Nanobody substitutions at the surface of acylphosphatase

The surface this nanobody covers on acylphosphatase combines β-strands, a neighbouring helix and a little loop, with aromatic side chains set among charged ones. All structures and binding effects discussed here come from computation rather than experiment.

Target sequence: MNKRIEAIIHGRVQGVAFRYYTDKQARLLGLCGWVANRPDGTVRVVAEGPEPNLRKFAEWLHQGPPAARVDFVDLNWLDATGEFRDFTIRG

Starting nanobody: EVQLVESGGGLVQPGGSLTLSCAASGSISSFRNMAWYRQAPGKKRELVAGINSAGRTAYMDSVKGRFTISRDNAKNSVYLQMNSLRAEDTAVYYCAAQRRPTTYGPGGFDYWGQGTLVTVSS

Computed backbone of the complex, before any changes:
């Protein structure tokens, strides 16, 4: 059953290839959605796909890539909208 | 099993201050992350402030410089000092805690308090 997560990642998370590794993880797990840097220094992620894969993805988001320091993840679970066909980097 | 109970909410004028407290029924030293969330009528619950086991903090942009989260493991308590309150800060404030970041639930948190109402009105 497909679900949706929306996450905001806090910490030293910009300028550390966070979006690149997020895209790579999402594609590995067969997820659709997007990732973007926000002006406030956070990273925002929206992903849809099978709930078990989203749980693995959410776990990874709390760790992030090697150069990142993830201090906090604000993550919400929602019903999937089905609006995405791919995973993209938006900003 | 740990229970979280918030207190300190109330009615305050714009520009005023409140301290919210979150008392845990057991030790909080094993929790990786603790946080305050808030929910205004008709809006989604949103993160206000978080604090991890290393003492590092995160704040939503609109509260930076006005709110301070702190954690006292000896008293099994988490606090939110709210200064320079605005009408838009009116909400029910919830304390939340997690042992591990992968737990299903709002914000990935396992434990939630029942909330305390903060009303900012002249």
């Amino acid at each position: 059953m497909n679900k949706r997560i929306e996450a905001i990642i806090h910490g030293r998370v910009q300028g550390v290839a966070f979006r690149y590794y997020t895209d790579k993880q999402a594609r590995l797990l067969g997820l659709c959605g997007w990732v973007a840097n926000r002006p406030d220094g956070t990273v925002r992620v929206v992903a849809e796909g099978p709930e078990p894969n989203l749980r693995k993805f959410a776990e990874w988001l709390h760790q992030g890539p090697p150069a990142a320091r993830v201090d906090f993840v604000d993550l919400n679970w929602l019903d999937a909208t089905g609006e995405f066909r791919d995973f993209t980097i938006r900003g | 099993e740990v229970q979280l109970v918030e207190s300190g909410g109330g009615l305050v004028q714009p520009g005023g201050s409140l301290t919210l407290s979150c008392a845990a029924s057991g030790s909080i030293s094993s929790f990786r992350n603790m946080a305050w969330y808030r929910q205004a009528p008709g809006k989604k619950r949103e993160l206000v402030a978080g604090i991890n086991s290393a003492g590092r903090t995160a704040y939503m942009d609109s509260v930076k410089g006005r709110f301070t989260i702190s954690r006292d493991n000896a008293k099994n308590s988490v606090y939110l000092q709210m200064n320079s309150l605005r009408a838009e800060d009116t909400a029910v404030y919830y304390c939340a805690a997690q042992r591990r970041p992968t737990t299903y639930g709002p914000g990935g948190f396992d434990y939630w308090g029942q909330g305390t109402l903060v009303t900012v009105s002249s």

Numbering runs sequentially along each chain, without an antibody scheme. At the start, binder residues N33, A35, L47, A58 and F109 surround target F72, while binder Y37 hydrogen-bonds to target D74. Each variant is made from, and compared with, the best design so far, and its substitutions carry forward only where stated.

1. Is the predicted effect of G50→I/G107→I on affinity positive, negative or null? Result: strongly negative. G50 in CDR2 grazes target F72, and G107 in CDR3 forms a backbone hydrogen bond with target L75. The variant cannot be placed reliably, perhaps because one or both sites lack room for isoleucine.

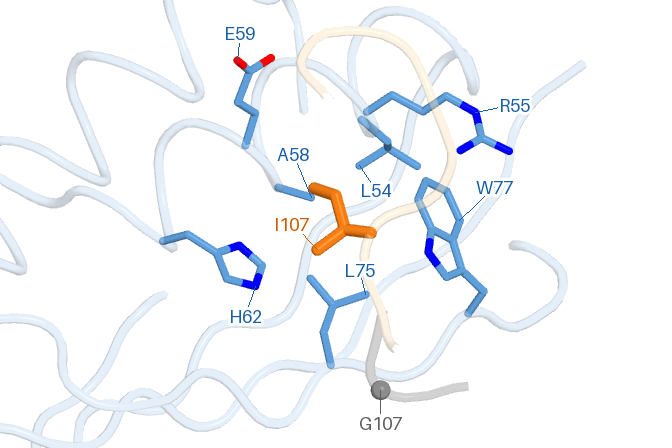
G107→I overlaid on the earlier pose, with the old residue gray, the new orange, and target residues including H62, L75 and W77 blue. Only one of the repeated predictions is pictured each time, with dashes for its possible hydrogen bonds; a bond that most other predictions lack is treated as absent in the text.

2. Does N52→K leave the target bound more firmly in the model? Result: no, less firmly. N52 in CDR2 lightly contacts target D71. Lysine might seem a natural partner for that acid, but the binding geometry becomes uncertain, possibly because the longer side chain fits poorly.

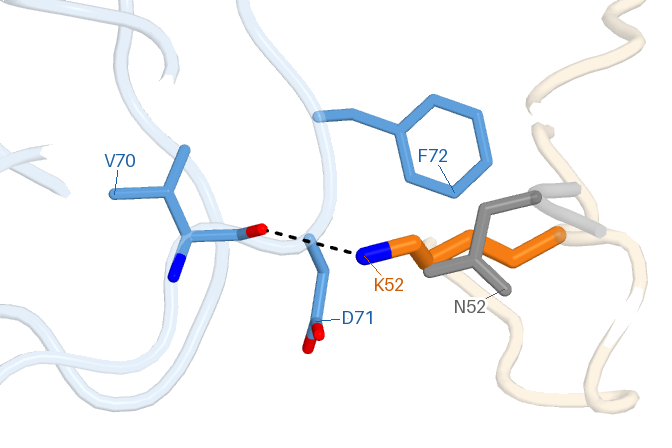
N52→K beside target V70, D71 and F72.

3. How would you rate A35→Y/P101→Y for predicted binding: helps, hurts or neutral? Result: hurts badly. A35 in CDR1 rests against target F72, and P101 in CDR3 against target H62. With tyrosines, no dependable arrangement emerges; either large ring could be crowding the interface.

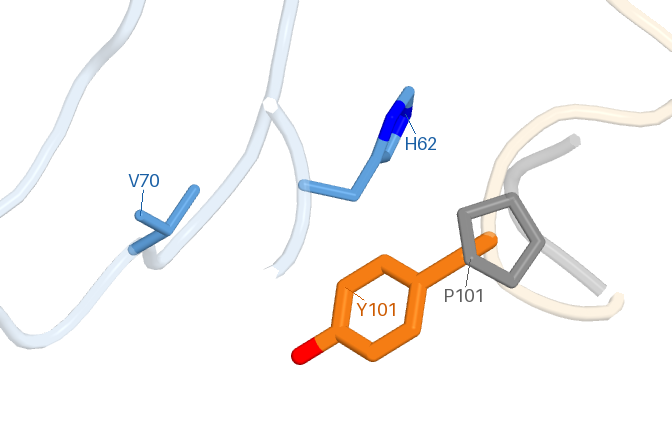
P101→Y with target H62 and V70.

4. Does M34→F/A58→I cost us any computed binding? Result: no, binding roughly holds. Position 34 in CDR1 still skims target F72, and position 58 in CDR2 still meets target H10 and F72, suggesting room for isoleucine. Binder Y104 gains a hydrogen bond to target E51, while binder D61 leaves target D40.

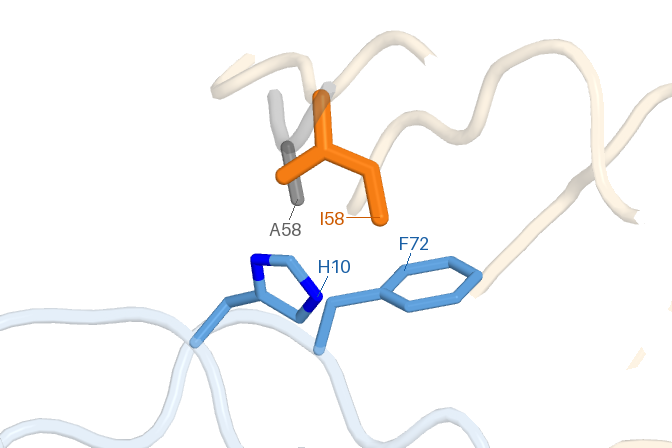
A58→I beside target H10 and F72.

5. How does I51→P alter predicted recognition of the target? Result: it worsens sharply. I51 in CDR2 only brushes target F72, yet proline leaves the complex poorly defined. Proline restricts the backbone and lacks an amide hydrogen, so it may distort the nanobody itself.

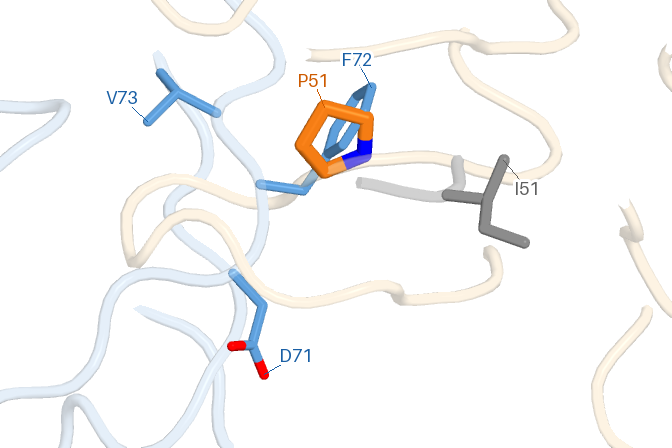
I51→P overlaid on the earlier pose, with target D71, F72 and V73.

6. Should we expect a positive, negative or null effect on affinity from Y59→Q? Result: essentially null. Either side chain at this CDR2 position makes only glancing contact with target H10, so the ring appears dispensable. Binder D61 loses contact with target D40 without evident penalty.

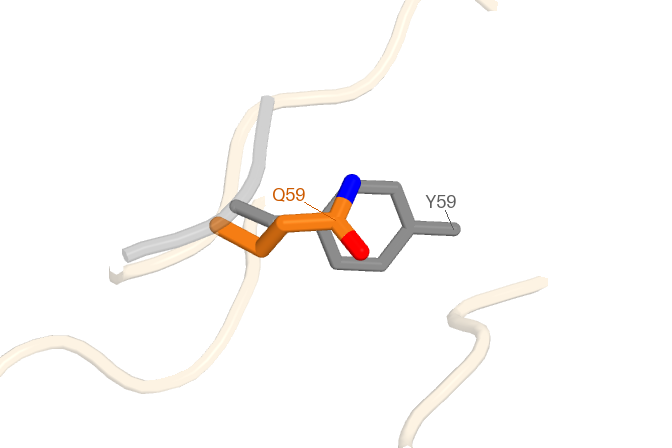
Y59→Q, with no target residue near enough to draw.

7. Is the target predicted to be held more firmly after N52→K/R56→K? Result: no, far less firmly. In CDR2, N52 grazes target D71, while R56 lies against target D71 and the like-charged R69. The lysine pair yields no reliable placement. Since N52→K is harmful alone, we cannot simply blame the lost arginine.

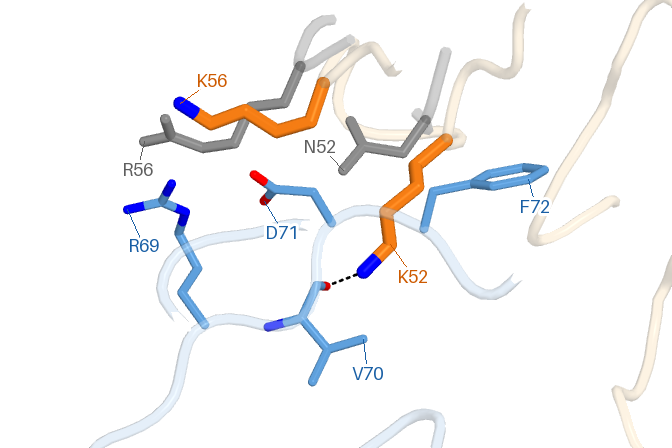
N52→K/R56→K with target R69, D71 and F72.

8. Does A35→L/G107→V help modelled binding, hurt it or do neither? Result: it hurts. Binder A35 touches target F72, and binder G107 bonds to the backbone of target L75; their replacements' contacts are uncertain. Added bulk again looks unwelcome, although neither position is tested alone.

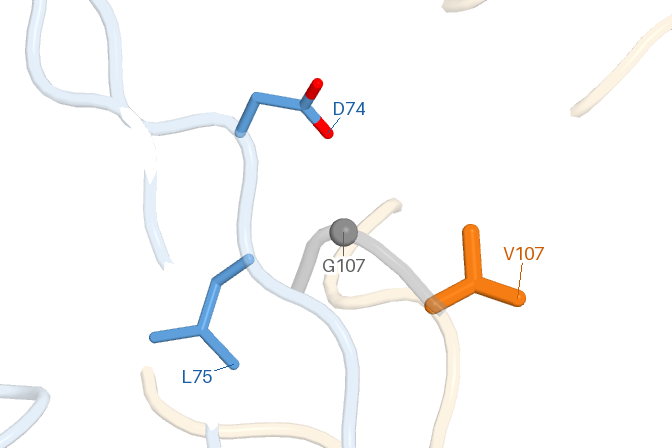
G107→V beside target D74 and L75.

9. Do we lose any predicted binding with N52→Y/P106→L? Result: yes, a great deal. Binder N52 and CDR3 residue P106 lightly touch target D71 and L75, respectively. The variant has no trustworthy docking geometry, so crowding by tyrosine and a loosened loop both remain conjectures.

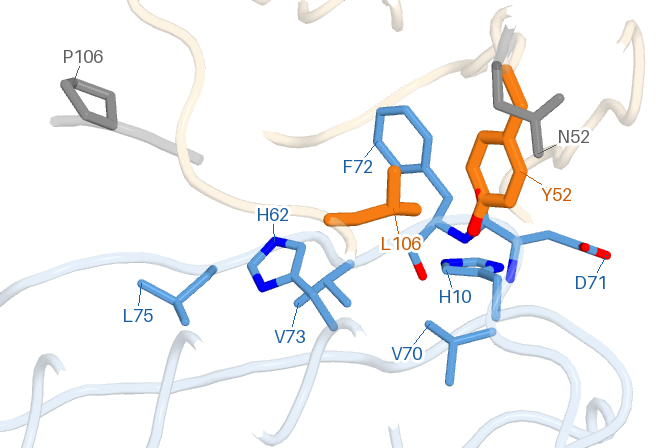
N52→Y/P106→L overlaid on the earlier pose, with target residues including D71, F72 and L75.

10. What does N33→Q/Y59→S do to modelled recognition? Result: it improves greatly, and both substitutions carry forward. Q33 in CDR1 stays against target F72 and adds a hydrogen bond to the backbone of target V73, plausibly through its longer reach. S59, like tyrosine, skims target H10. Elsewhere, binder R32 gains a salt bridge to target E59 and binder Y104 a hydrogen bond to target E51, while binder D61 leaves target D40. Credit belongs to the pair.

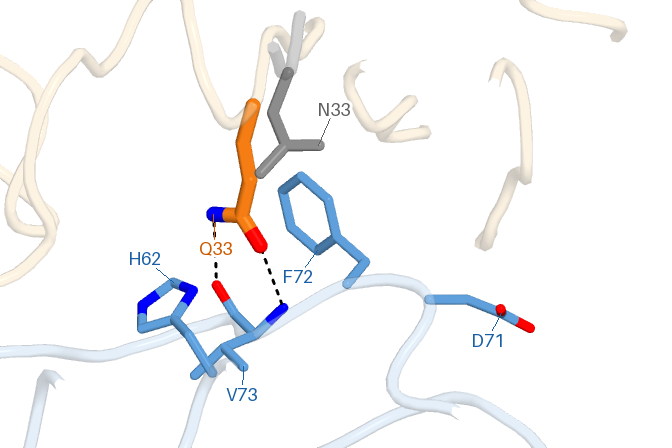
N33→Q with target H62, F72 and V73.

11. Is R32→I positive, negative or null for computed affinity? Result: positive, and I32 joins the best design so far. This CDR1 arginine forms a salt bridge with target E59 and leans on target H62, whereas isoleucine merely brushes H62. The contacts do not explain the gain.

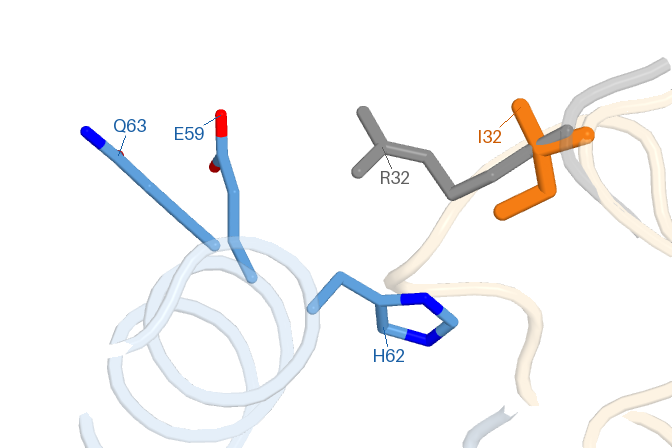
R32→I beside target E59, H62 and Q63.

12. Would you expect a firmer hold on the target with P101→G? Result: no, the predicted hold is weaker. Binder P101 sits against target E59 and H62; glycine keeps no lasting contact, although binder I32 settles against H62. Losing the ring probably sacrifices both packing and loop rigidity.

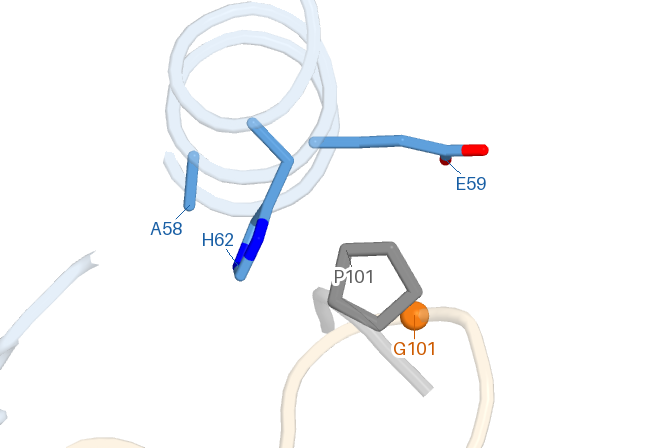
P101→G with target A58, E59 and H62.

13. Is T57→Y/A58→T helpful, harmful or neutral for predicted binding? Result: harmful. In CDR2, position 57 loses its faint contact with target D71, while position 58 retains target H10 and F72. Binder I32 gains contact with target H62, and binder N52 bonds to the backbone of target V70. However, hydrogen bonds from binder Y37 to target D74 and binder T103 to target W77 disappear, which may outweigh those gains.

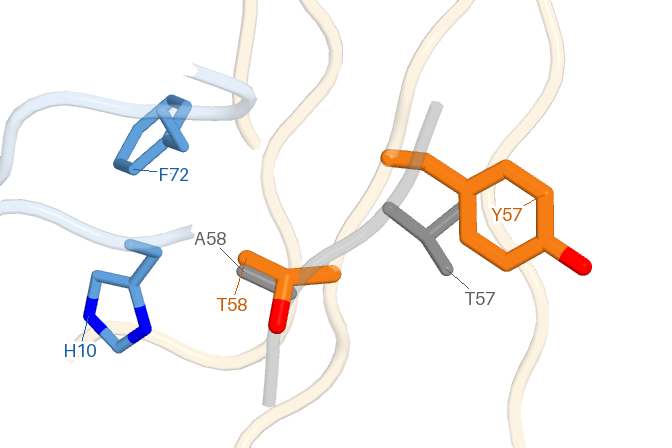
T57→Y/A58→T with target H10 and F72.

14. Does I32→Q/T102→D carry a cost in modelled binding? Result: yes, binding weakens. Binder position 32 still grazes target H62. Position 102 in CDR3 stays against target R55, but aspartate brings negative charge near target E59. Repulsion is plausible, though Q32 may also contribute.

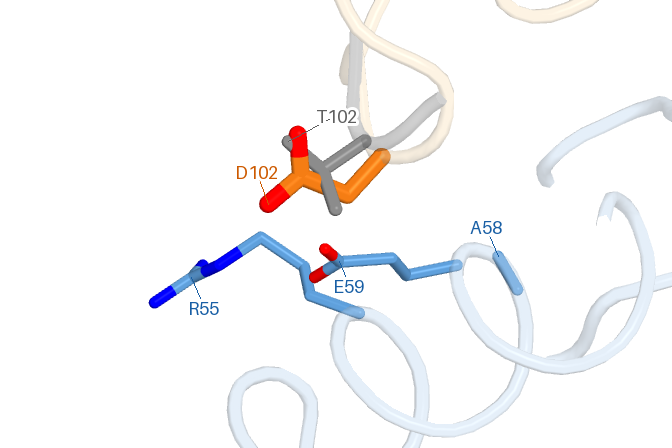
T102→D beside target R55, A58 and E59.

15. How does predicted recognition respond to Q33→L/Y104→S? Result: it worsens greatly. Binder L33 keeps target F72 but loses target H62, and its nonpolar side chain cannot hydrogen-bond to target V73. In CDR3, Y104 bonds to target K3 and lies against E51 and W77, whereas serine scarcely reaches target R55 and W77. Either loss could matter.

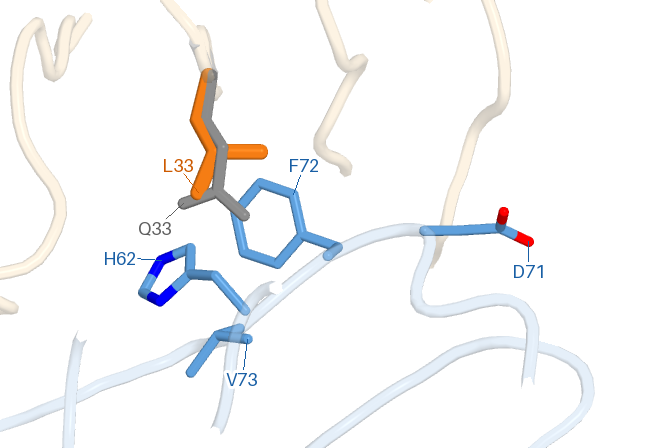
Q33→L with target H62, F72 and V73.

16. Is the computed affinity change from Q98→R/Y104→S positive, negative or null? Result: strongly negative. Q98 in CDR3 brushes target H62, and arginine adds only a light touch on target V73. Binder S104 loses the tyrosine's contacts with target K3, E51 and W77. Binder T102 gains target E59, while binder Q33 loses target H62. Suspicion again falls on Y104→S, without isolating it.

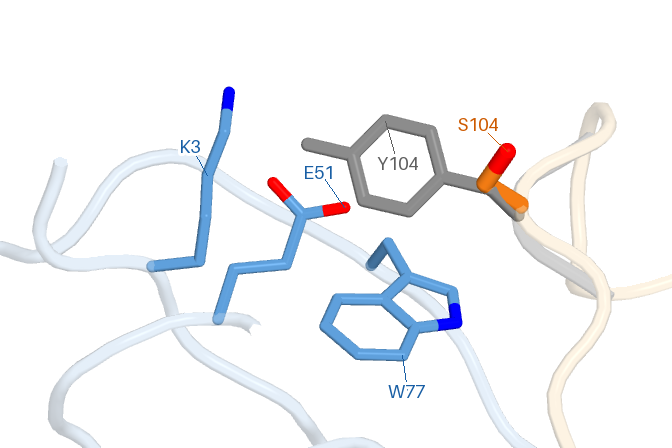
Y104→S with target K3, E51 and W77.

17. Does G50→K tighten the modelled grip on the target? Result: no, it loosens it greatly. Where glycine skims target F72, lysine presses against it and forms a salt bridge with target D74. Binder I32 and N52 gain contacts with target H62 and F72, respectively, but binder Q33 loses target H62, F72 and V73. Filling this space appears to disrupt a better arrangement.

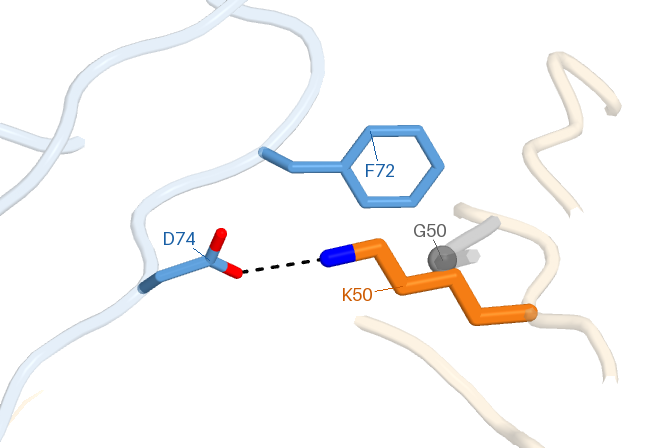
G50→K beside target F72 and D74.

18. What is your verdict on P101→T: helps, hurts or neutral? Result: it hurts predicted binding. Threonine retains proline's contacts with target E59 and H62, so these offer no explanation. Because glycine also does worse, proline's constrained backbone may be what matters.

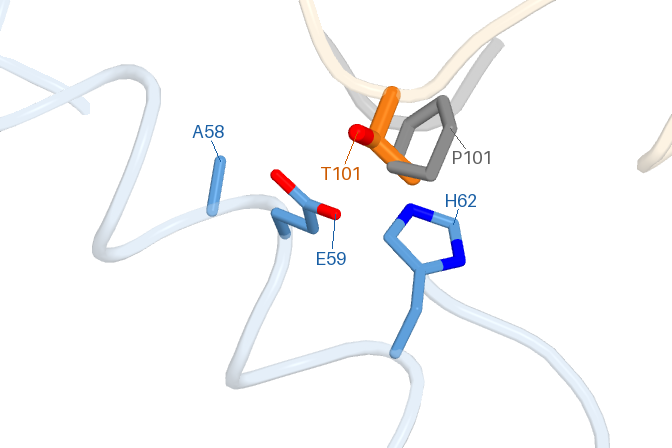
P101→T with target A58, E59 and H62.

19. Does T102→S/G105→S cost us any predicted binding? Result: no, it gains binding, and both CDR3 substitutions are kept. S102 preserves threonine's contact with target R55, adds a backbone hydrogen bond to it, and touches and hydrogen-bonds to target E59. S105 brushes target W77, where glycine has no persistent contact. The new bonds may explain the gain, but neither serine is tested alone.

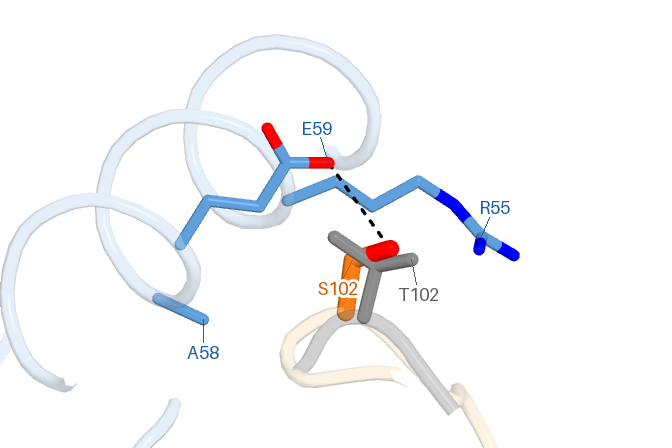
T102→S beside target R55, A58 and E59.

The best design overall carries R32→I/N33→Q/Y59→S/T102→S/G105→S. It is predicted to bind far better than the start, with a confidently modelled interface.

Final nanobody: EVQLVESGGGLVQPGGSLTLSCAASGSISSFIQMAWYRQAPGKKRELVAGINSAGRTASMDSVKGRFTISRDNAKNSVYLQMNSLRAEDTAVYYCAAQRRPSTYSPGGFDYWGQGTLVTVSS

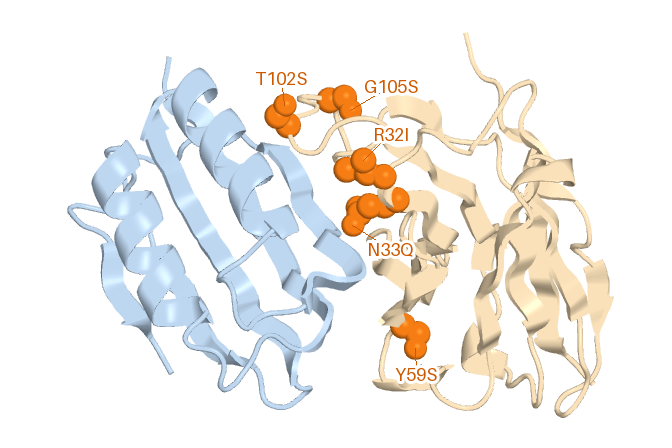
The final complex, with the target pale blue, the binder pale orange and side chains that differ from the start as orange spheres.

What, then, does this target want? The predictions favor a close fit around target F72, supplied by binder Q33, A35, L47, A58 and F109. Polar groups border that patch: binder Q33 reaches the backbone of target V73, binder Y37 bonds to target D74, and binder N52 and R56 engage target D71. Along the helix, they favor proline at binder position 101 and a small, uncharged hydroxyl side chain at 102, facing target R55 and E59. Binder Y104 offers a ring and hydroxyl suited to target W77, E51 and K3.

The predictions also favor keeping binder G50 and, on evidence from paired substitutions, small residues at 35 and 107. They argue against proline at 51, lysine at 52 and probably an acid at 102, while 34 and 59 appear tolerant. A salt bridge alone is a poor guide: modelled binding improves when one is removed at binder position 32 and falls sharply when one is added at 50.